Engineer: The binder covers a strand-rich face of the target, lined with aromatic and basic side chains and edged by loops. The target is a DUF2963 domain-containing protein from strawberry lethal yellows phytoplasma, possibly one domain of it. The binder is an antibody Fv, numbered sequentially along each chain.
Target: MNYQKTFYYLDGKTKRFVVEYYPDGKLNKATWFHKDGKTINCIIEYNPKTGKKTKYTKYNPDGTVFNEIYYNPNGSIKTTKKILIIHKKTYPK
Starting binder: VH: QVQLQESGPGLVKPSETLSLTCAVSGYSINDENILGWIRQPPGKGLEWIGSIYPGEPPDYNPSLKSRVTISVDTSKNQFSLKLSSVTAADTAVYYCAGLRLRSIPKENWGQGTLVTVSS VL: QSVLTQPPSVSAAPGQKVTISCSGSSSNLGRLSLSWYQQLPGTAPKKLIYDNNKRPSGIPDRFSGSKSGTSATLGITGLQTGDEADYYCGTWWNSAGRVFGGGTKLEIK

Predicted structure:
């Protein structure tokens, strides 16, 4: 069965990140939070066989996806997908 | 196979800077490690000095924060401690320690090095 | 304030059992995982118990841990003279600000 462990900032209350493990103890994913301890900053996903990263998802403070990075089986970056949305930018005048 | 080893001067004069290095072998320092320093004055308990979490600035014990700097050199696979303006109260055994997040979390400590602050 | 309290010392005879207490607060033990460390004279602390009650590989089952609310206990059975050491409870790495108890000296008489 999977299990998880929460890590906190210095105050011991505000969530910093949560790591989830497979039953054999291998990393499944890590969820990092913004300083509020509630809004997801990024999620890192791992391959259970190799232990290497498979995907990194960065979130905007409003919870929408900012970009994604996909990794090759050897751990190198395969592609970066930037989500093209206007909400984080002001319109040109 | 994993080993953490402290090094640095064992004697430091008052008002000077204590400087220690921890060499890590058996794994490469990366974003899956938490690294830290702990000290123990002779005959007393353990005191946390500070830690570095992946991708973030160091966190320091508030009682030491104005005087402490922890840094990482991934090219040498080492991390370091600097403690400025030392007094006799800073005489202690200094330990480096690390936690690997992969697999079942594994915690390793160095053997410790005594630093004496004396004239 | 953010303090883990341990008795300064405990003693027992070889072959006996002993418990060492660690008392904290809702902000530390009530929320965070607890570890226990054994420190033999002249050596670095050695992890004995992690995540409240789990033993690392190589630690015999005569060492046990439990945590309830803001209190925790290390149990040691079948005491051997080699168990004479200082024992520390401490918050584990899941808080940046690690807090340790003052330590308990175990004397084997």
């Amino acid at each position: 069965m999977n299990y998880q462990k929460t890590f906190y900032y210095l105050d011991g209350k505000t969530k910093r990140f949560v790591v989830e493990y497979y039953p054999d103890g291998k990393l499944n994913k890590a969820t990092w939070f913004h300083k509020d301890g509630k809004t997801i900053n990024c999620i890192i996903e791992y391959n259970p066989k190799t232990g290497k990263k498979t995907k990194y998802t960065k979130y905007n403070p409003d919870g929408t996806v900012f970009n994604e990075i996909y990794y090759n089986p050897n751990g190198s970056i395969k592609t970066t997908k930037k989500i093209l949305i206007i909400h984080k930018k002001t319109y040109p005048k | 196979q994993v080993q953490l080893q402290e090094s640095g001067p064992g004697l430091v004069k008052p008002s000077e800077t204590l400087s220690l290095t921890c060499a890590v072998s058996g794994y490469s320092i990366n974003d899956e490690n938490i690294l830290g320093w702990i000290r123990q004055p002779p005959g007393k308990g353990l005191e946390w000095i500070g830690s570095i979490y992946p991708g973030e600035p160091p966190d320091y014990n508030p009682s030491l924060k104005s005087r402490v700097t922890i840094s990482v050199d991934t090219s040498k696979n080492q991390f370091s401690l600097k403690l400025s303006s030392v007094t006799a109260a800073d005489t202690a055994v200094y330990y480096c320690a690390g936690l690997r997040l992969r697999s079942i979390p594994k915690e390793n400590w160095g053997q410790g090095t005594l630093v004496t602050v004396s004239s | 304030q953010s303090v883990l309290t341990q008795p300064p010392s405990v003693s027992a005879a070889p072959g006996q059992k002993v418990t060492i207490s660690c008392s904290g607060s809702s902000s530390n033990l009530g929320r965070l995982s607890l570890s226990w460390y054994q420190q033999l004279p002249g050596t670095a602390p050695k992890k004995l118990i992690y995540d409240n009650n789990k033993r690392p590989s190589g630690i015999p089952d005569r060492f046990s841990g439990s945590k309830s609310g803001t209190s925790a206990t290390l149990g040691i059975t079948g005491l051997q003279t080699g168990d004479e050491a200082d024992y520390y409870c401490g918050t584990w790495w899941n808080s940046a600000g690690r807090v340790f108890g003052g330590g308990t000296k175990l004397e084997i008489k």
What holds them together at the start?

Analyst: The structures are model-built and the outcomes are predicted by scoring those interfaces; nothing here is measured. H:I34, H:L99 and H:L101 lie against target F7, while H:Y53 covers R16 and F17 and H:P54 sits on W32. Acids meet the basic residues: H:D31 pairs with K53, H:E56 and H:D59 with R16, and L:D51 with K5. L:W92 covers K5 and F7.

Engineer: Start with H:I34->E in CDR-H1 and H:I104->S in CDR-H3. How does the variant do?

Analyst: It is computed to be strongly unfavorable, so the starting design remains the running best. H:I34 touches F7, and H:I104 shares a backbone hydrogen bond with G25. The variant gets no reliable placement, so its new contacts can't be read. A likely factor is the acid replacing an apolar side chain beside F7, though the edits aren't separated.

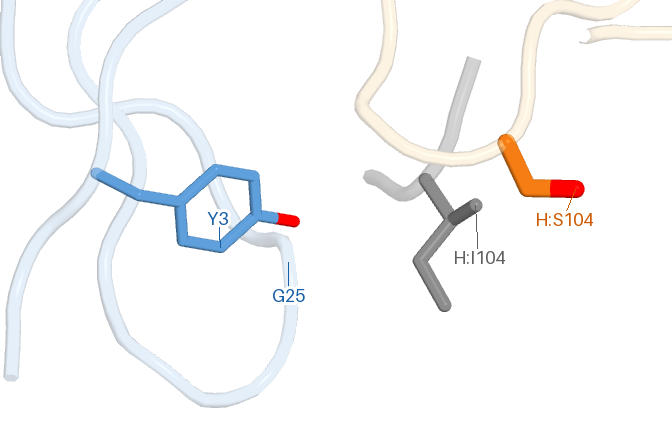
H:I104->S near target Y3 and G25, with the old side chain gray, the new one orange and target residues blue. Only one of the repeated predictions is pictured each time, with dashes for its possible hydrogen bonds; the description keeps to bonds found in a majority of the models.

Engineer: Next, H:S103->R in CDR-H3 with L:W92->G in CDR-L3?

Analyst: Computed to be unfavorable; the running best is unchanged. H:S103 only grazes Y21 and G25, whereas H:R103 reaches Y3, Y21 and G25. But L:G92 has no side chain to cover K5 and F7 as the tryptophan does, and bonds from H:L101, H:R102 and L:S33 disappear too. The lost aromatic surface probably matters more than the arginine's gains.

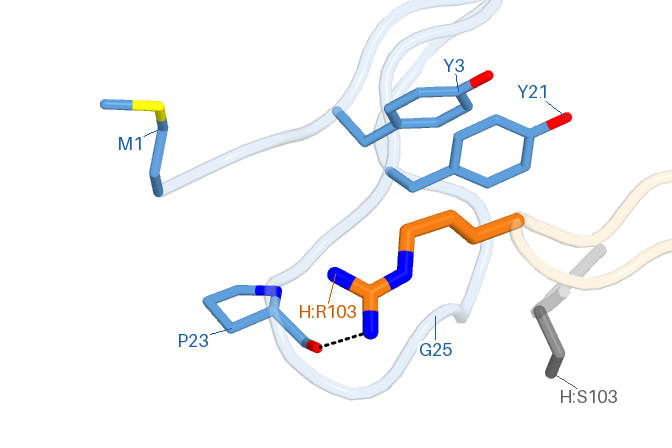
H:S103->R near target Y3, Y21 and G25, with the old binder laid onto the new pose.

Engineer: What about two heavy-chain edits, H:D31->N in CDR-H1 and H:Y53->K in CDR-H2?

Analyst: This variant is computed to be strongly unfavorable and is dropped. H:D31 forms a salt bridge with K53, and H:Y53 lies over R16 and F17; neither replacement is placed with confidence. Asparagine lacks the charge to pair with K53, and lysine would bring positive charge towards R16, so either could contribute.

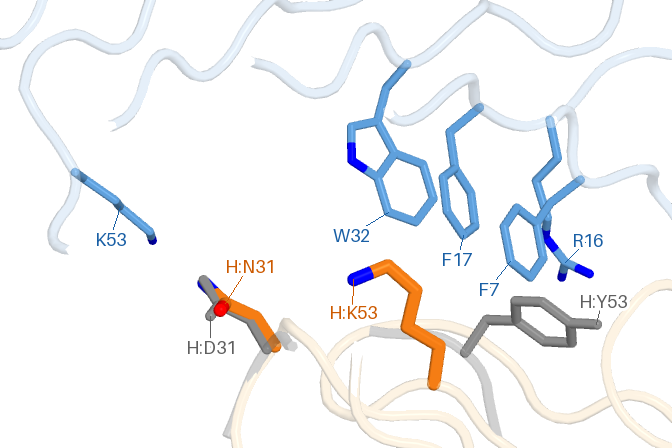
H:Y53->K and H:D31->N near target R16, F17 and K53, with the variant laid onto the earlier pose.

Engineer: And H:L101->N in CDR-H3 together with L:D51->E in CDR-L2?

Analyst: Again the edits are computed to be strongly unfavorable, and the running best stands. H:L101 nestles against F7 and F17, and its backbone bonds to Y21. L:D51 pairs with K5. No dependable pose shows what replaces these contacts. Polar asparagine is a poor match for two phenylalanines, which may explain part of the loss; glutamate at least keeps the negative charge.

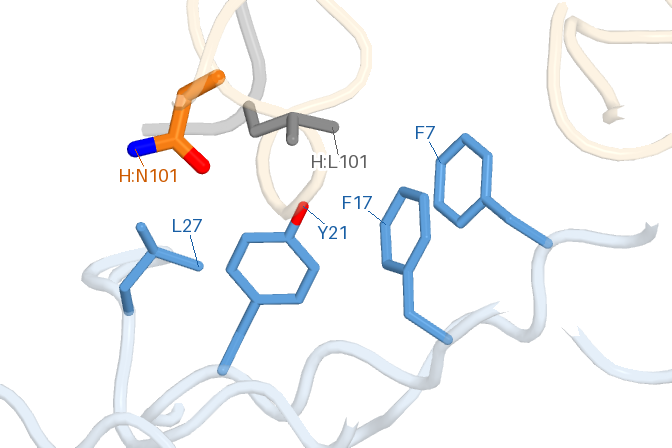
H:L101->N near target F7, F17 and Y21, with the variant laid onto the earlier pose.

Engineer: Try H:I34->K in CDR-H1 and H:P105->L in CDR-H3.

Analyst: Strongly unfavorable, by the same computation, so nothing is carried forward. H:I34 sits on F7, while H:P105 makes only slight contact with Y3 and Y21. The new side chains have no trustworthy positions. As with glutamate, a charge at H:34 looks ill suited to F7, but H:P105->L could share the blame.

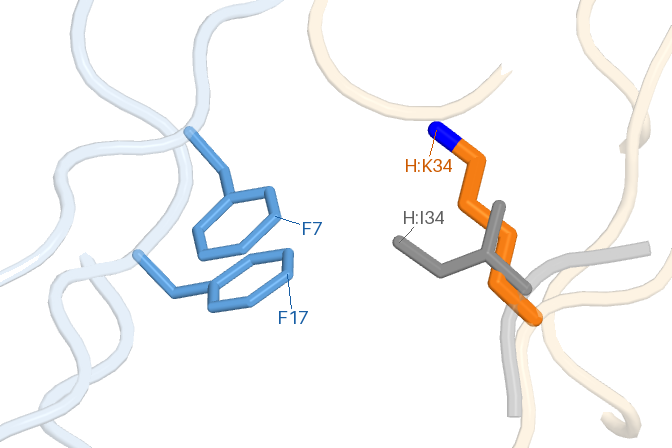
H:I34->K near target F7 and F17.

Engineer: Now H:N33->S in CDR-H1 and L:W93->P in CDR-L3?

Analyst: The pair is computed to be favorable and becomes the running best. Its contacts don't explain why: H:33 has no lasting target contact before or after, and L:93 just brushes F7 in both forms. H:I34 even loses its contact with F7.

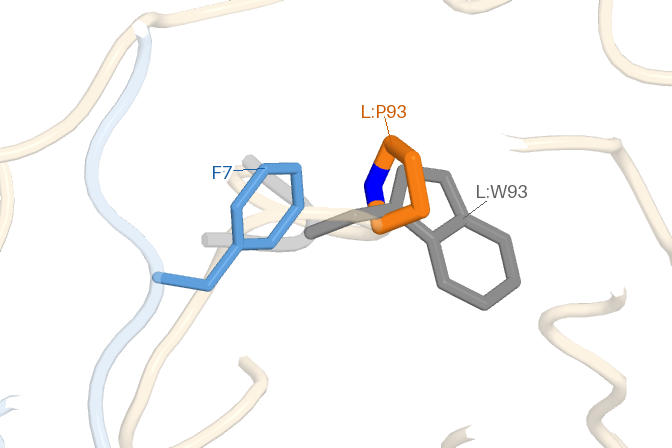
L:W93->P near target F7.

Engineer: On that new background, what do H:Y53->F in CDR-H2 and L:G97->A in CDR-L3 do?

Analyst: They are computed to be neither favorable nor unfavorable, and the running best is kept. H:F53 covers R16 and F17 just as the tyrosine does, and L:97 still grazes L10. The aromatic ring, rather than the hydroxyl, seems to do the work at H:53.

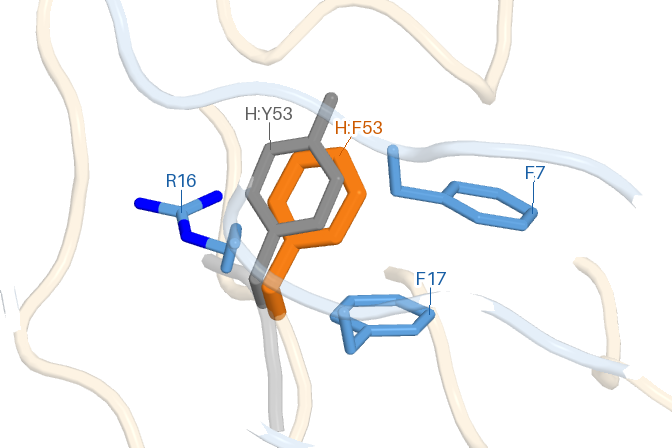
H:Y53->F near target F7, R16 and F17.

Engineer: The same H:Y53->F, now with L:L29->I in CDR-L1?

Analyst: Computed to be about neutral once more, so it isn't adopted. Phenylalanine again holds R16 and F17, and L:29 has no stable target contact with either side chain. That supports the idea that the hydroxyl is dispensable.

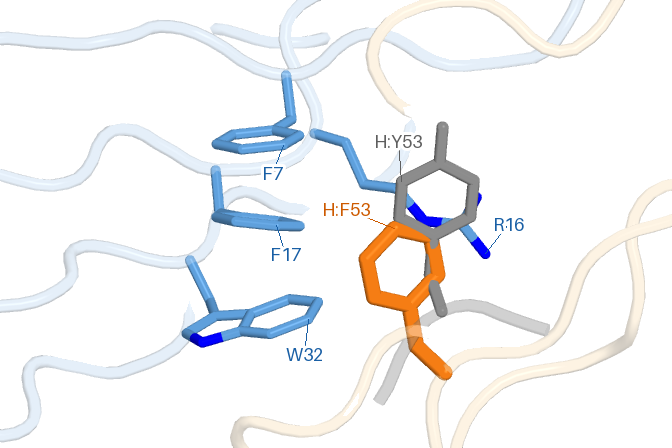
H:Y53->F near target R16, F17 and W32.

Engineer: How about alanine twice, H:D31->A in CDR-H1 and H:Y60->A in CDR-H2?

Analyst: That variant is computed to be strongly unfavorable and is set aside. H:D31 loses its salt bridge with K53, and alanine puts nothing lasting in its place. H:60 touches L10 lightly either way. The missing charge pair is the clearer suspect, though not an isolated one.

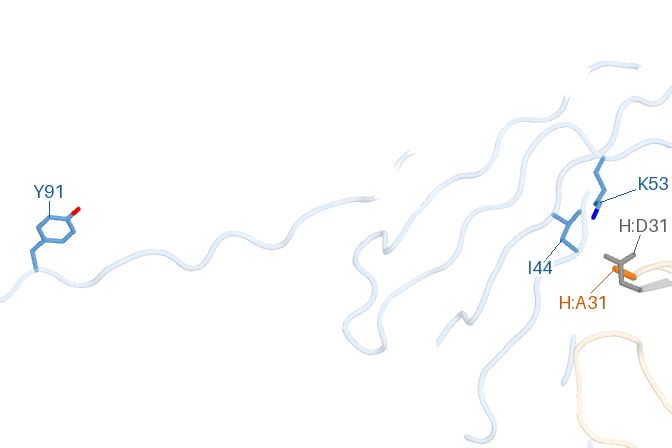
H:D31->A near target I44, K53 and Y91.

Engineer: Two CDR-L3 edits: L:N94->P and L:A96->G?

Analyst: Unfavorable, as computed, and the running best stands. L:N94 leaves F7 for faint contact with Y8 and L10. L:A96 gives up its contacts with Y9 and L10, although L:G96 has a backbone hydrogen bond with Y9. L:L32 also leaves Y8. New heavy-chain contacts to F17, W32 and K53 don't compensate, perhaps because the light chain has lost apolar cover.

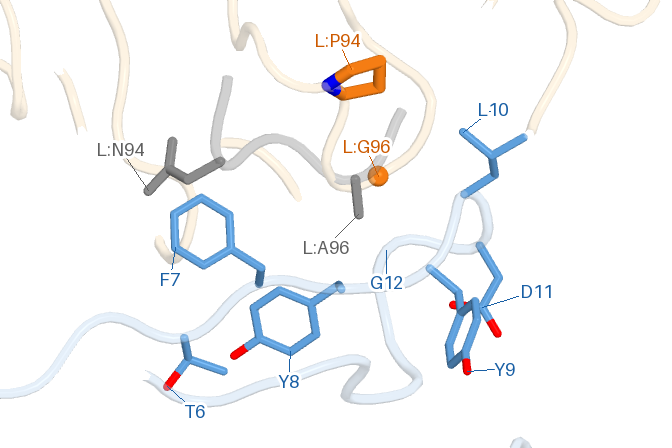
L:A96->G and L:N94->P near target F7, Y8, Y9 and L10.

Engineer: And neighbours in CDR-H2, H:Y53->D and H:P54->I?

Analyst: Computed to be strongly unfavorable; neither is kept. H:D53 gains a salt bridge with R16 and touches W32, but gives up the tyrosine's cover of F17. H:I54 moves from W32 to a light touch on N41. The whole pose shifts, and H:E56 and H:D59 lose their own salt bridges with R16. A new acid here probably doesn't make up for the lost ring and the existing charge pairs.

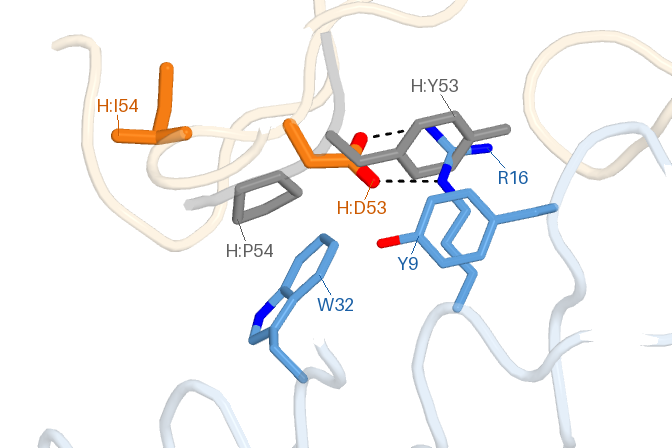
H:Y53->D and H:P54->I near target Y9, R16 and W32, with the old binder laid onto the new pose.

Engineer: What of H:R102->Y in CDR-H3 with L:L32->M in CDR-L1?

Analyst: The combination is computed to be unfavorable, leaving the running best in place. H:R102 contacts L27 and G51 and its side chain bonds to the G51 backbone; H:Y102 merely skims Y21. L:M32 keeps Y8 and adds G12. The lost arginine contacts are therefore the likelier problem.

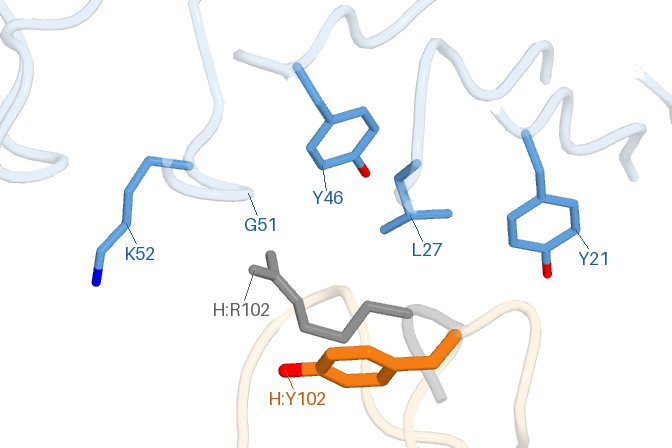
H:R102->Y near target Y21, L27 and G51.

Engineer: Then H:P54->I in CDR-H2, this time with L:P93->F in CDR-L3?

Analyst: It, too, is computed to be unfavorable and goes no further. H:P54 rests on W32, but isoleucine finds no settled contact. L:F93 still meets F7 only weakly, despite its larger ring. Losing W32 may be the cost, though the two edits remain entangled.

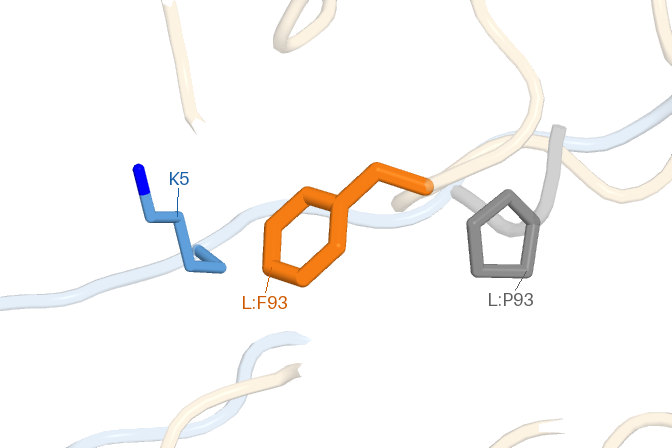
L:P93->F near target K5.

Engineer: Consider H:D31->F in CDR-H1 and H:G55->R in CDR-H2.

Analyst: Computed to make little difference, so the running best stays. H:F31 swaps the K53 salt bridge for contact with K53 and I44. H:R55, where glycine makes no steady contact, reaches W32 and hydrogen-bonds to Y56. These gains may offset the lost charge pair, so an acid at H:31 isn't the only tolerated choice.

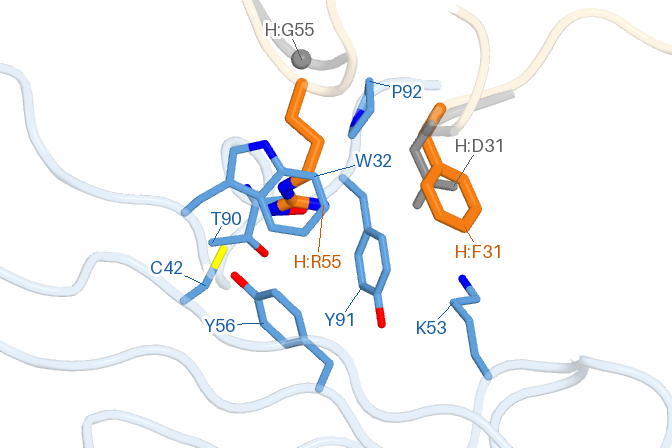
H:G55->R and H:D31->F near target W32, K53 and Y56.

Engineer: Next come H:L35->W in CDR-H1 and L:S95->V in CDR-L3?

Analyst: These edits are computed to be favorable and are carried forward together. H:35 has no stable target contact in either form. L:V95 extends a slight touch on Y8 to Y9 and G12, and H:I34 is back on F7. Yet H:D31 loses its salt bridge, and H:P54 leaves W32. More apolar surface at L:95 may help, but the contacts don't settle the cause.

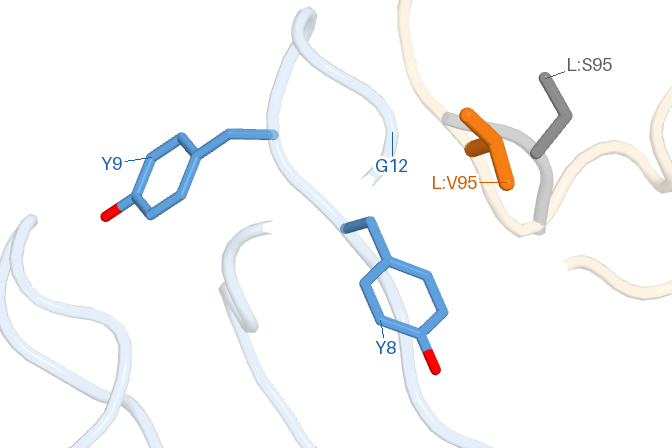
L:S95->V near target Y8, Y9 and G12.

Engineer: With those in place, H:N30->S and H:E32->L, both in CDR-H1?

Analyst: Computed to be favorable, and this variant takes over as the running best. H:E32 touches L27 and Y46 and hydrogen-bonds to Y46; H:L32 gives up Y46 but gathers V19 and L27. Leucine likely suits that apolar pair better than an acid. H:30 has no firm contact before or after, so its share is unclear.

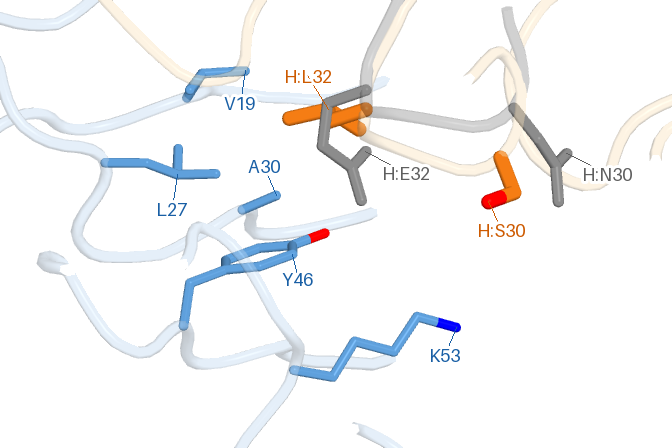
H:E32->L and H:N30->S near target V19, L27 and Y46.

Engineer: What about milder swaps, H:I34->L in CDR-H1 and L:W92->F in CDR-L3?

Analyst: Mild or not, they are computed to be unfavorable and are left out. H:L34 loses F7 despite staying apolar, and L:F92 keeps K5 but not F7. The smaller ring at L:92 covers less, and both edits withdraw from F7, so the loss can't be assigned to one.

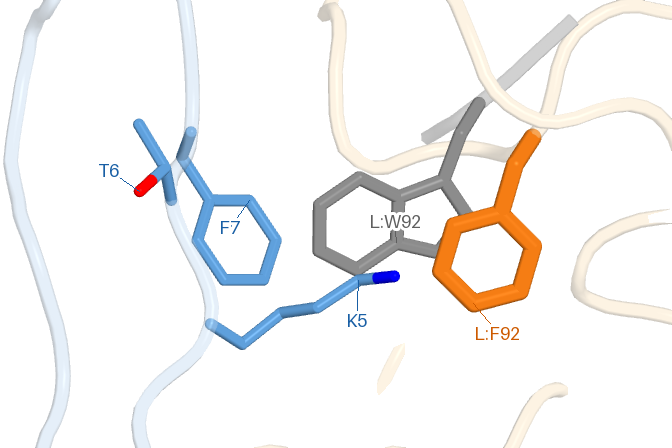
L:W92->F near target K5, T6 and F7.

Engineer: And L:R31->F in CDR-L1 with L:W92->Y in CDR-L3?

Analyst: Computed to be roughly neutral, so the running best holds. L:F31 stays on K13 but loses the arginine side chain's bond to the G12 backbone. L:Y92 has no lasting contact, where tryptophan covers K5 and F7. The contacts would suggest a loss, and they don't explain why none is predicted.

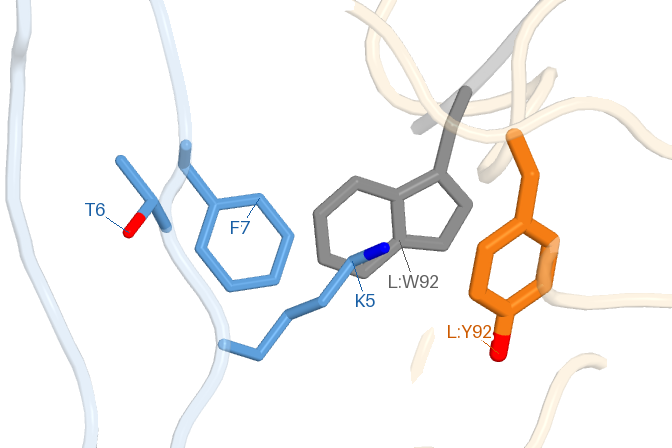
L:W92->Y near target K5, T6 and F7.

Engineer: Which design finishes ahead, and what is in it?

Analyst: The overall best is the variant with H:N30->S and H:E32->L, built on H:N33->S, L:W93->P, H:L35->W and L:S95->V. Against the start, it is computed to be strongly favorable.
Final binder: VH: QVQLQESGPGLVKPSETLSLTCAVSGYSISDLSIWGWIRQPPGKGLEWIGSIYPGEPPDYNPSLKSRVTISVDTSKNQFSLKLSSVTAADTAVYYCAGLRLRSIPKENWGQGTLVTVSS VL: QSVLTQPPSVSAAPGQKVTISCSGSSSNLGRLSLSWYQQLPGTAPKKLIYDNNKRPSGIPDRFSGSKSGTSATLGITGLQTGDEADYYCGTWPNVAGRVFGGGTKLEIK

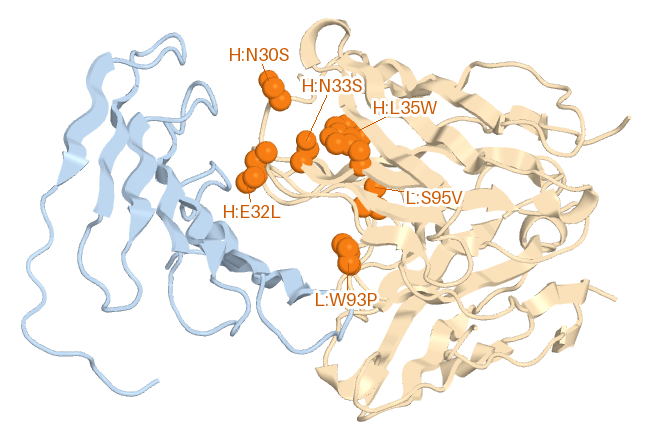
The whole final complex, with the target pale blue, the binder pale orange and the side chains that differ from the start as orange spheres.

Engineer: So what does this target want from a binder?

Analyst: The predictions favor an apolar center around F7 and F17. H:I34 and H:L101 serve it: glutamate, lysine and even leucine at H:34, and asparagine at H:101, all appear in unfavorable variants. H:53 favors an aromatic ring, with or without the hydroxyl, over lysine or aspartate. Proline at H:54 suits W32 better than isoleucine in both variants that test it, and leucine at H:32 appears to suit V19 and L27.

Around that center, acids answer the basic residues: H:E56 and H:D59 meet R16, and L:D51 meets K5, though the first two are never edited. H:D31 pairs with K52 in the final model; asparagine and alanine fare badly there, but phenylalanine is tolerated alongside H:G55->R. H:R102 looks worth keeping for G51. L:W92 is less certain, since glycine and phenylalanine sit in unfavorable variants but tyrosine in a neutral one.

Avoid charges facing F7, and don't trade the ring at H:53 for a new salt bridge. Nor should added contacts be taken as proof of gain: H:S103->R and H:Y53->D both make some, in variants predicted to be worse. Most edits come in pairs, so these remain leanings rather than rules.